A binder at this site on a NIPSNAP domain-containing protein from Nocardia nova faces a chemically mixed surface. Helices expose aromatic rings near charged side chains, while a neighbouring loop offers hydroxyls and backbone groups. Covering the rings can be favourable, but any polar group stripped of water along the way needs a new partner.

Target sequence: MTNPIRGPGLRRLHANPHAATSVRRPAPYPAVAAIDRDRTMSDRRQYEIRRYRATPGQMGALLQRFRTHTAAILDRHMIRSVGYWVEHDDPDVLVYLVVHDGDPATNWSGFYADRDWIRAKEESEKAAGCALTTEVRTTMLSPVTGLPPFDSV

The starting binder is a 120-residue nanobody: QVQLQESGGGLVQAGGSLRLSCAASGSISNFHMMGWYRQAPGKQRELVAAIMDDGLLVYANSVKGRFTISRDNAANTVYLQMNSLKPEDTAVYYCNVEKYSRRTGSQNYWGQGTQVTVSS

Numbering runs sequentially along each chain rather than following an antibody scheme. All structures and binding effects described here are inferred by computation, not observed. Each candidate is made from, and compared with, the best design so far, called the template.

At the outset, the nanobody's CDR2 lies against the target's helix bearing Trp108 and Tyr112. CDR1 and CDR3 meet the target's loop from Thr133 to Val136, and framework residues add salt bridges.

## Candidate 1: position 58

V58I is predicted to be harmless, with no clear gain. In CDR2, isoleucine rests on the target's Ser109 and Tyr112 just as valine does, so there seems to be room for the extra carbon. The pose shifts and the binder's Asp54 pairs with the target's Arg6, but the template stays unchanged.

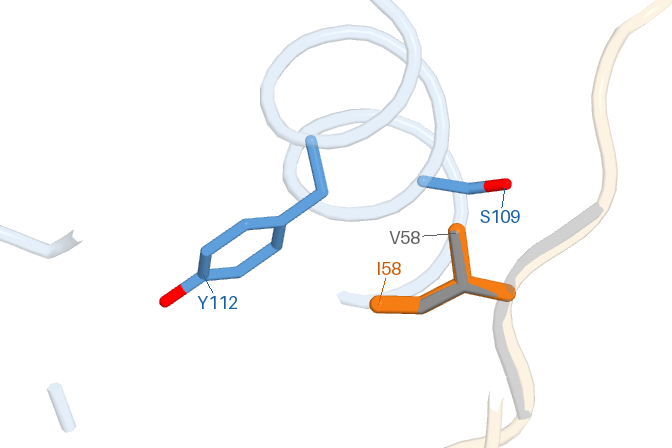
V58I near the target's Ser109 and Tyr112, with the old binder laid onto the new pose; old side chains are gray, new ones orange and target residues blue. In every panel, a dashed line is a polar contact in that particular model; the text goes by what most predictions agree on, which may be fewer bonds.

## Candidate 2: position 32

H32E is expected to hurt badly. The template's CDR1 histidine leans on the target's Val136, whereas the glutamate variant cannot be placed reliably. In this setting, the carboxylate may lose water beside a nonpolar group without enough hydrogen bonding in return.

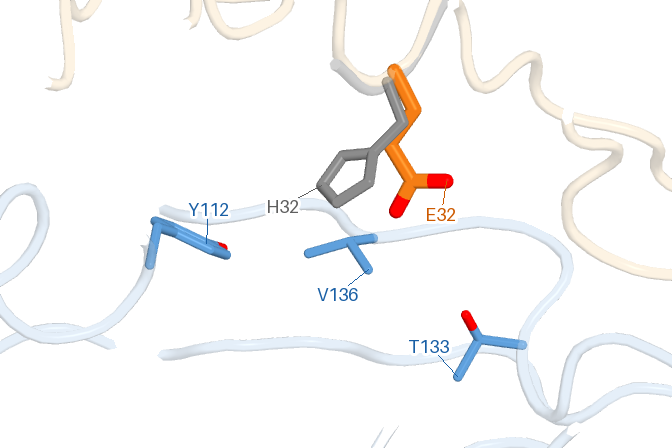
H32E laid onto the template's pose, with the target's Tyr112, Thr133 and Val136.

## Candidate 3: positions 52, 100 and 106

Together, M52F, Y100S and S106K are predicted to be very harmful, and no dependable pose emerges. In the template, CDR2's Met52 covers the target's Tyr112, while CDR3's Tyr100 and Ser106 hydrogen-bond to the backbone of the target's Val136 and Thr133, respectively. Any of these contacts could be upset, so the blame cannot be assigned.

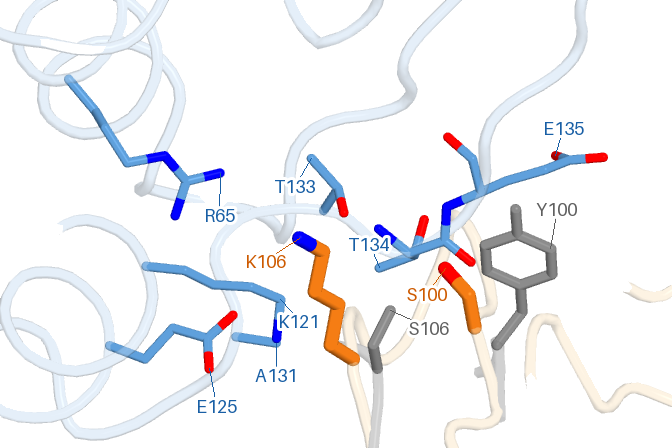
S106K and Y100S laid onto the template's pose, near the target's Thr133, Thr134 and Glu135.

## Candidate 4: positions 53 and 101

The pair D53T and S101T is expected to hurt, and the binding mode becomes uncertain. The binder's Asp53 in CDR2 has no consistent partner, and Ser101 in CDR3 only grazes the target's Thr134. These contacts do not explain the loss.

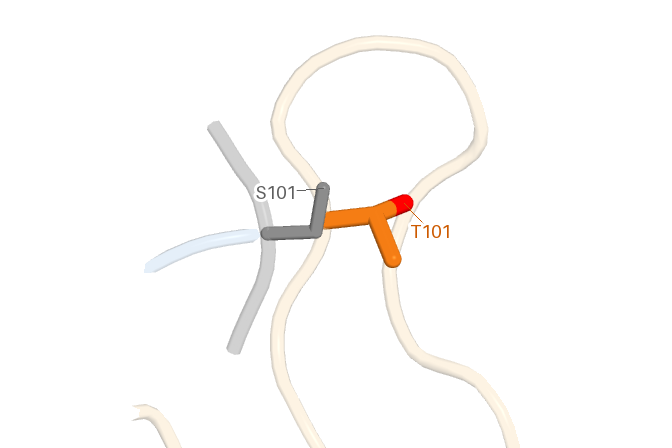
S101T, with no target residue close enough to be drawn.

## Candidate 5: position 98

A large loss is predicted for E98R. The template's Glu98, in CDR3, forms a salt bridge with the target's Lys121 but also sits near its Glu125. Arginine could in principle swap partners, yet no convincing complex results. The existing bridge probably matters more than the nearby repulsion, though arginine's bulk may also interfere.

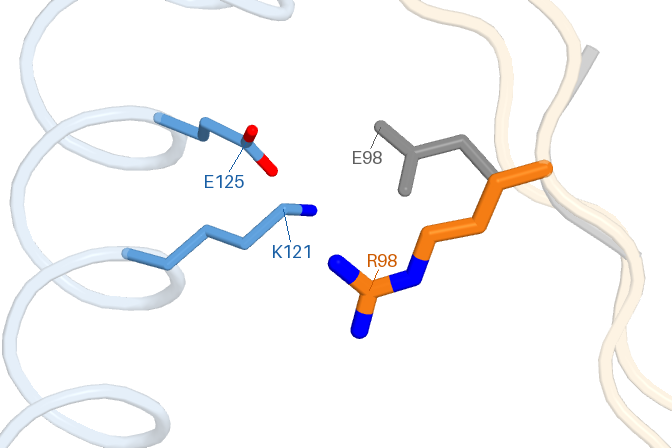
E98R laid onto the template's pose, with the target's Lys121 and Glu125.

## Candidate 6: position 52

M52S is predicted to be very harmful. The binder's methionine lays a nonpolar chain against the target's Tyr112, and with serine the pose is no longer well defined. Serine is probably too short and polar to cover that ring.

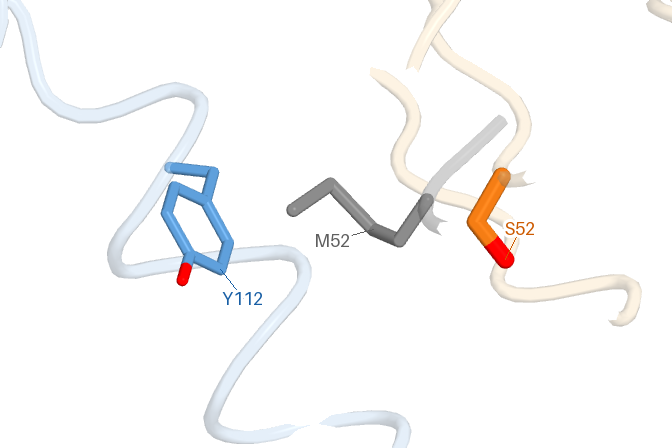
M52S laid onto the template's pose, beside the target's Tyr112.

## Candidate 7: position 56

Even the isomer swap L56I is expected to hurt greatly. Leu56 in CDR2 nestles against the target's Ala105 and Trp108, but the isoleucine variant finds no reliable placement. The residues are similarly hydrophobic, which points to shape: isoleucine branches nearer the backbone and may fit poorly or strain the loop.

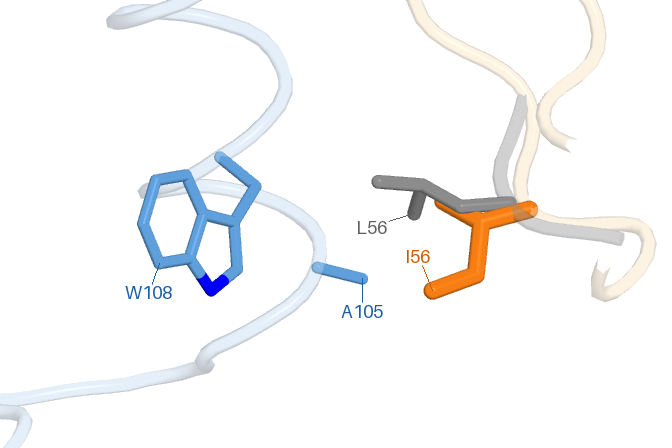
L56I laid onto the template's pose, with the target's Ala105 and Trp108.

## Candidate 8: position 106

S106Q is predicted to do severe harm, leaving the pose unresolved. The binder's Ser106 pairs backbone to backbone with the target's Thr133, and its hydroxyl also reaches that residue's backbone. Glutamine can form hydrogen bonds too, but is probably too long for such a close approach.

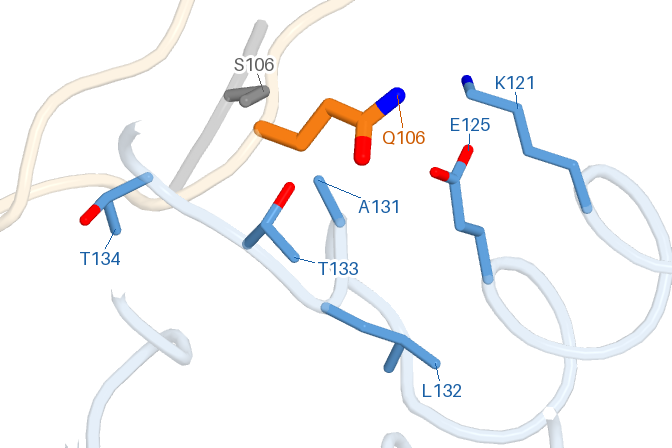
S106Q laid onto the template's pose, near the target's Ala131, Leu132, Thr133 and Thr134.

## Candidate 9: positions 53 and 57

Combining D53I with L57S is expected to hurt badly, and yields no trustworthy pose. The binder's Asp53 lacks a steady contact and Leu57 merely brushes the target's Ser109, so lost contacts explain little. One or both substitutions may disturb the shape of CDR2.

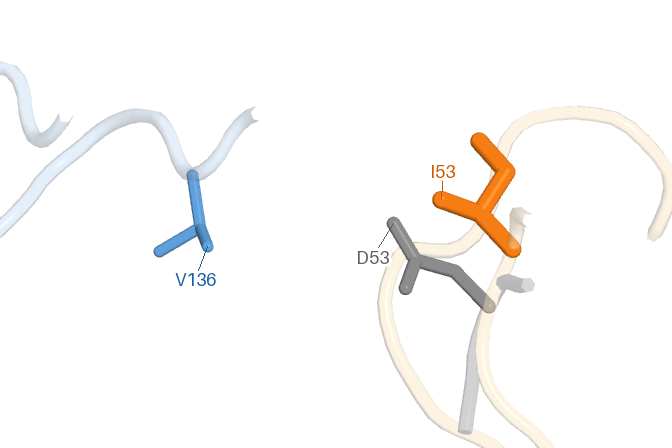
D53I near the target's Val136.

## Candidate 10: positions 52, 105 and 108

M52Y, G105E and N108H are jointly predicted to be very harmful, with no settled binding mode. In the template, Met52 sits on the target's Tyr112. Within CDR3, Gly105 skims the target's Thr55, Ala131, Thr133 and Thr134, and Asn108 lightly touches its Lys121 and Glu125. Every replacement is bulkier, so crowding is plausible, though its source is not isolated.

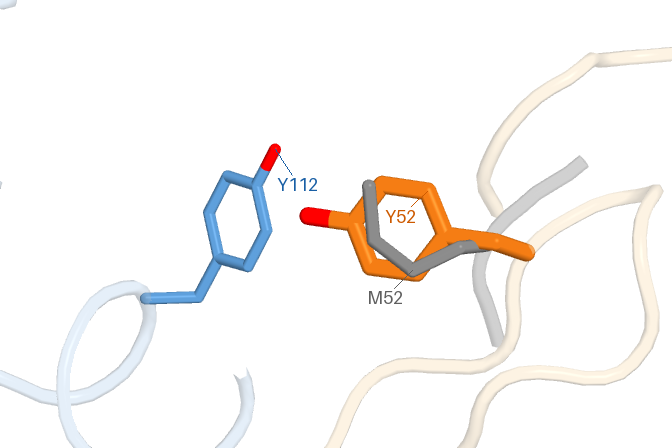
M52Y laid onto the template's pose, beside the target's Tyr112.

## Candidate 11: position 52

M52L is expected to help, and this candidate becomes the template. The pose adjusts, with the binder's leucine lying against the target's Tyr112 as methionine did. Leucine may keep the nonpolar cover while having less flexibility to give up on binding.

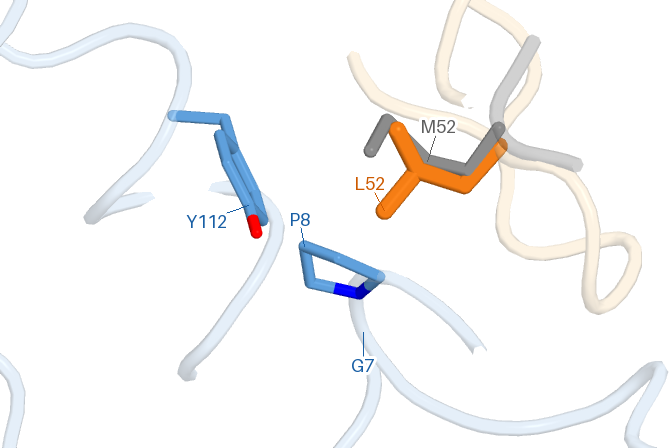
M52L with the target's Gly7, Pro8 and Tyr112.

## Candidate 12: positions 100 and 101

Y100E with S101N is predicted to be helpful, and both are carried forward. In the current template, the binder's Tyr100 lies against the target's Glu135. Glutamate keeps that contact despite their like charges, hydrogen-bonds to the backbone of the target's Val136 and forms a salt bridge with its Arg137.

The binder's Asn101, like serine, only grazes the target's Thr134, while the shifted pose lets the binder's Arg102 pack against the target's Glu135. The new bridge is an attractive explanation, but neither substitution is tested alone.

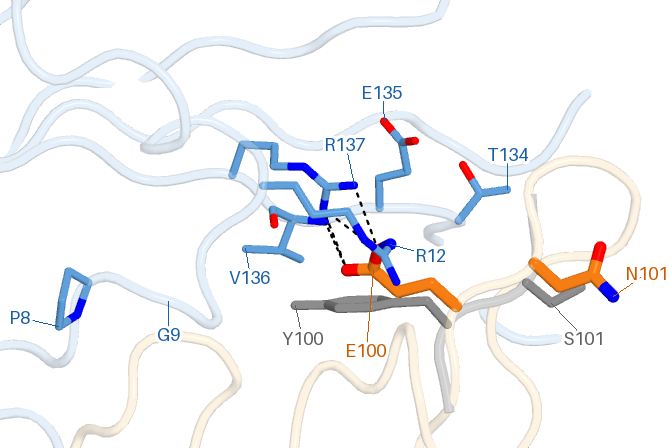
Y100E and S101N near the target's Thr134, Glu135, Val136 and Arg137.

## Candidate 13: position 108

N108T is expected to hurt severely, and the complex loses its defined pose. The binder's Asn108 makes only glancing contact with the target's Lys121 and Glu125, which cannot account for so large an effect. A branched residue here may alter the conformation of CDR3.

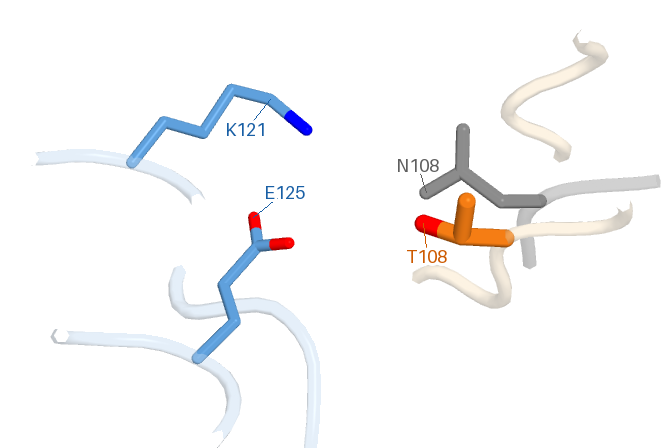
N108T with the target's Lys121 and Glu125.

## Candidate 14: positions 100, 102 and 106

As a set, E100Y, R102G and S106T are predicted to be harmless but no better, so the template stands. In a shifted pose, the binder's Tyr100 gives up the bridge to the target's Arg137, lies on its Thr134 and Glu135, and retains the bond to its Val136 backbone.

The binder's Gly102 loses arginine's bridge to the target's Glu135, while Thr106 keeps only the backbone pairing with the target's Thr133. Like-charge approaches to the target's Arg53 and Glu135 also disappear, which may offset these losses.

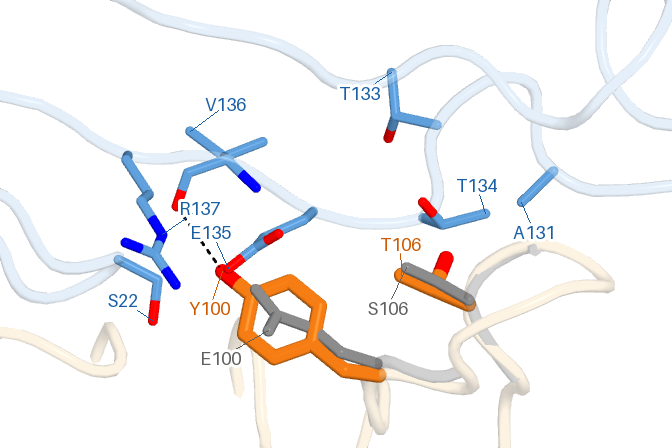
E100Y and S106T along the target's Thr133, Thr134, Glu135, Val136 and Arg137.

## Candidate 15: positions 32, 54 and 58

H32E, D54S and V58I together are expected to help greatly, and all enter the template. The binder's Glu32 keeps histidine's contact with the target's Val136 and adds hydrogen bonds to its Thr133 and the backbone of its Glu135. The binder's Ile58 extends valine's contacts with the target's Trp108 and Ser109 to Ala105 and Tyr112. Ser54, like the aspartate it replaces, hardly touches the target.

As the pose moves, the binder's Leu52 reaches the target's Trp108, and Asp53 meets its Val136. In the framework, Gln44 trades bonds to the target's Arg119 and Arg115 backbone for one to the Arg115 side chain, and Leu47 leaves the target's Ala113.

On the starting design, H32E alone is predicted to be very harmful and V58I neutral. The new setting may supply the partners that glutamate needs, but no single substitution can claim the gain.

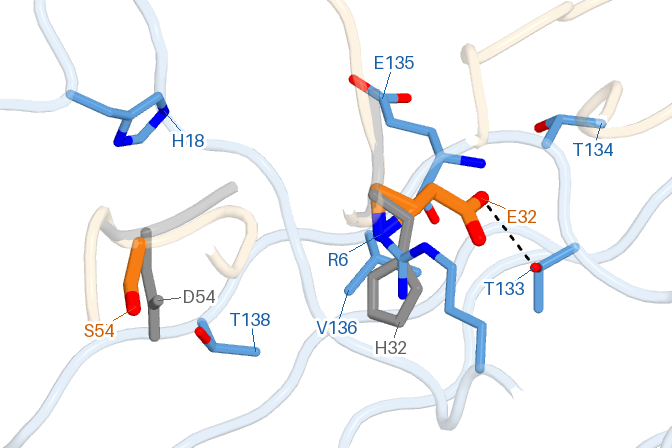
H32E and D54S near the target's Thr133, Glu135, Val136 and Thr138, with the old binder laid onto the new pose.

## What the target wants from a binder

Candidate 15 is the best design overall, predicted to be far better than the start and to have a well-defined interface. It carries H32E, M52L, D54S, V58I, Y100E and S101N.

Final sequence: QVQLQESGGGLVQAGGSLRLSCAASGSISNFEMMGWYRQAPGKQRELVAAILDSGLLIYANSVKGRFTISRDNAANTVYLQMNSLKPEDTAVYYCNVEKENRRTGSQNYWGQGTQVTVSS

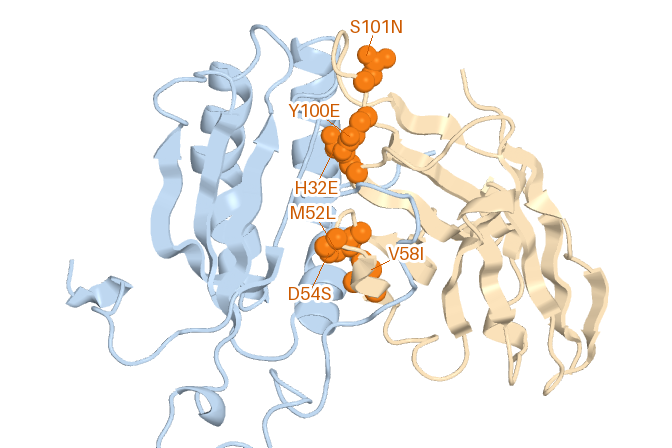
The final complex, with the target pale blue, the binder pale orange and side chains that differ from the start as orange spheres.

Against the target's helix from Pro104 to Tyr112, the predictions favor well-fitted aliphatic side chains: leucine at binder positions 52 and 56, and isoleucine or valine at 58.

Along the target's loop from Thr133 to Thr138, they favor polar partners. These include a small hydroxyl residue at binder position 106 and Asp53, which ends up hydrogen-bonded to the target's Thr138. Glutamate at binder position 100 can pair with the target's Arg137, although tyrosine is also workable. Glutamate at 32 is favored only in the final combination, and the binder's Glu98 is worth keeping opposite the target's Lys121.

The predictions argue against serine at binder position 52, isoleucine at 56, arginine at 98, long side chains at 106 and threonine at 108. Aromatics at 52 and replacements at 53 are suspect, but appear only alongside other changes. Even a lightly contacting position can matter, and each substitution needs judging in the design that carries it.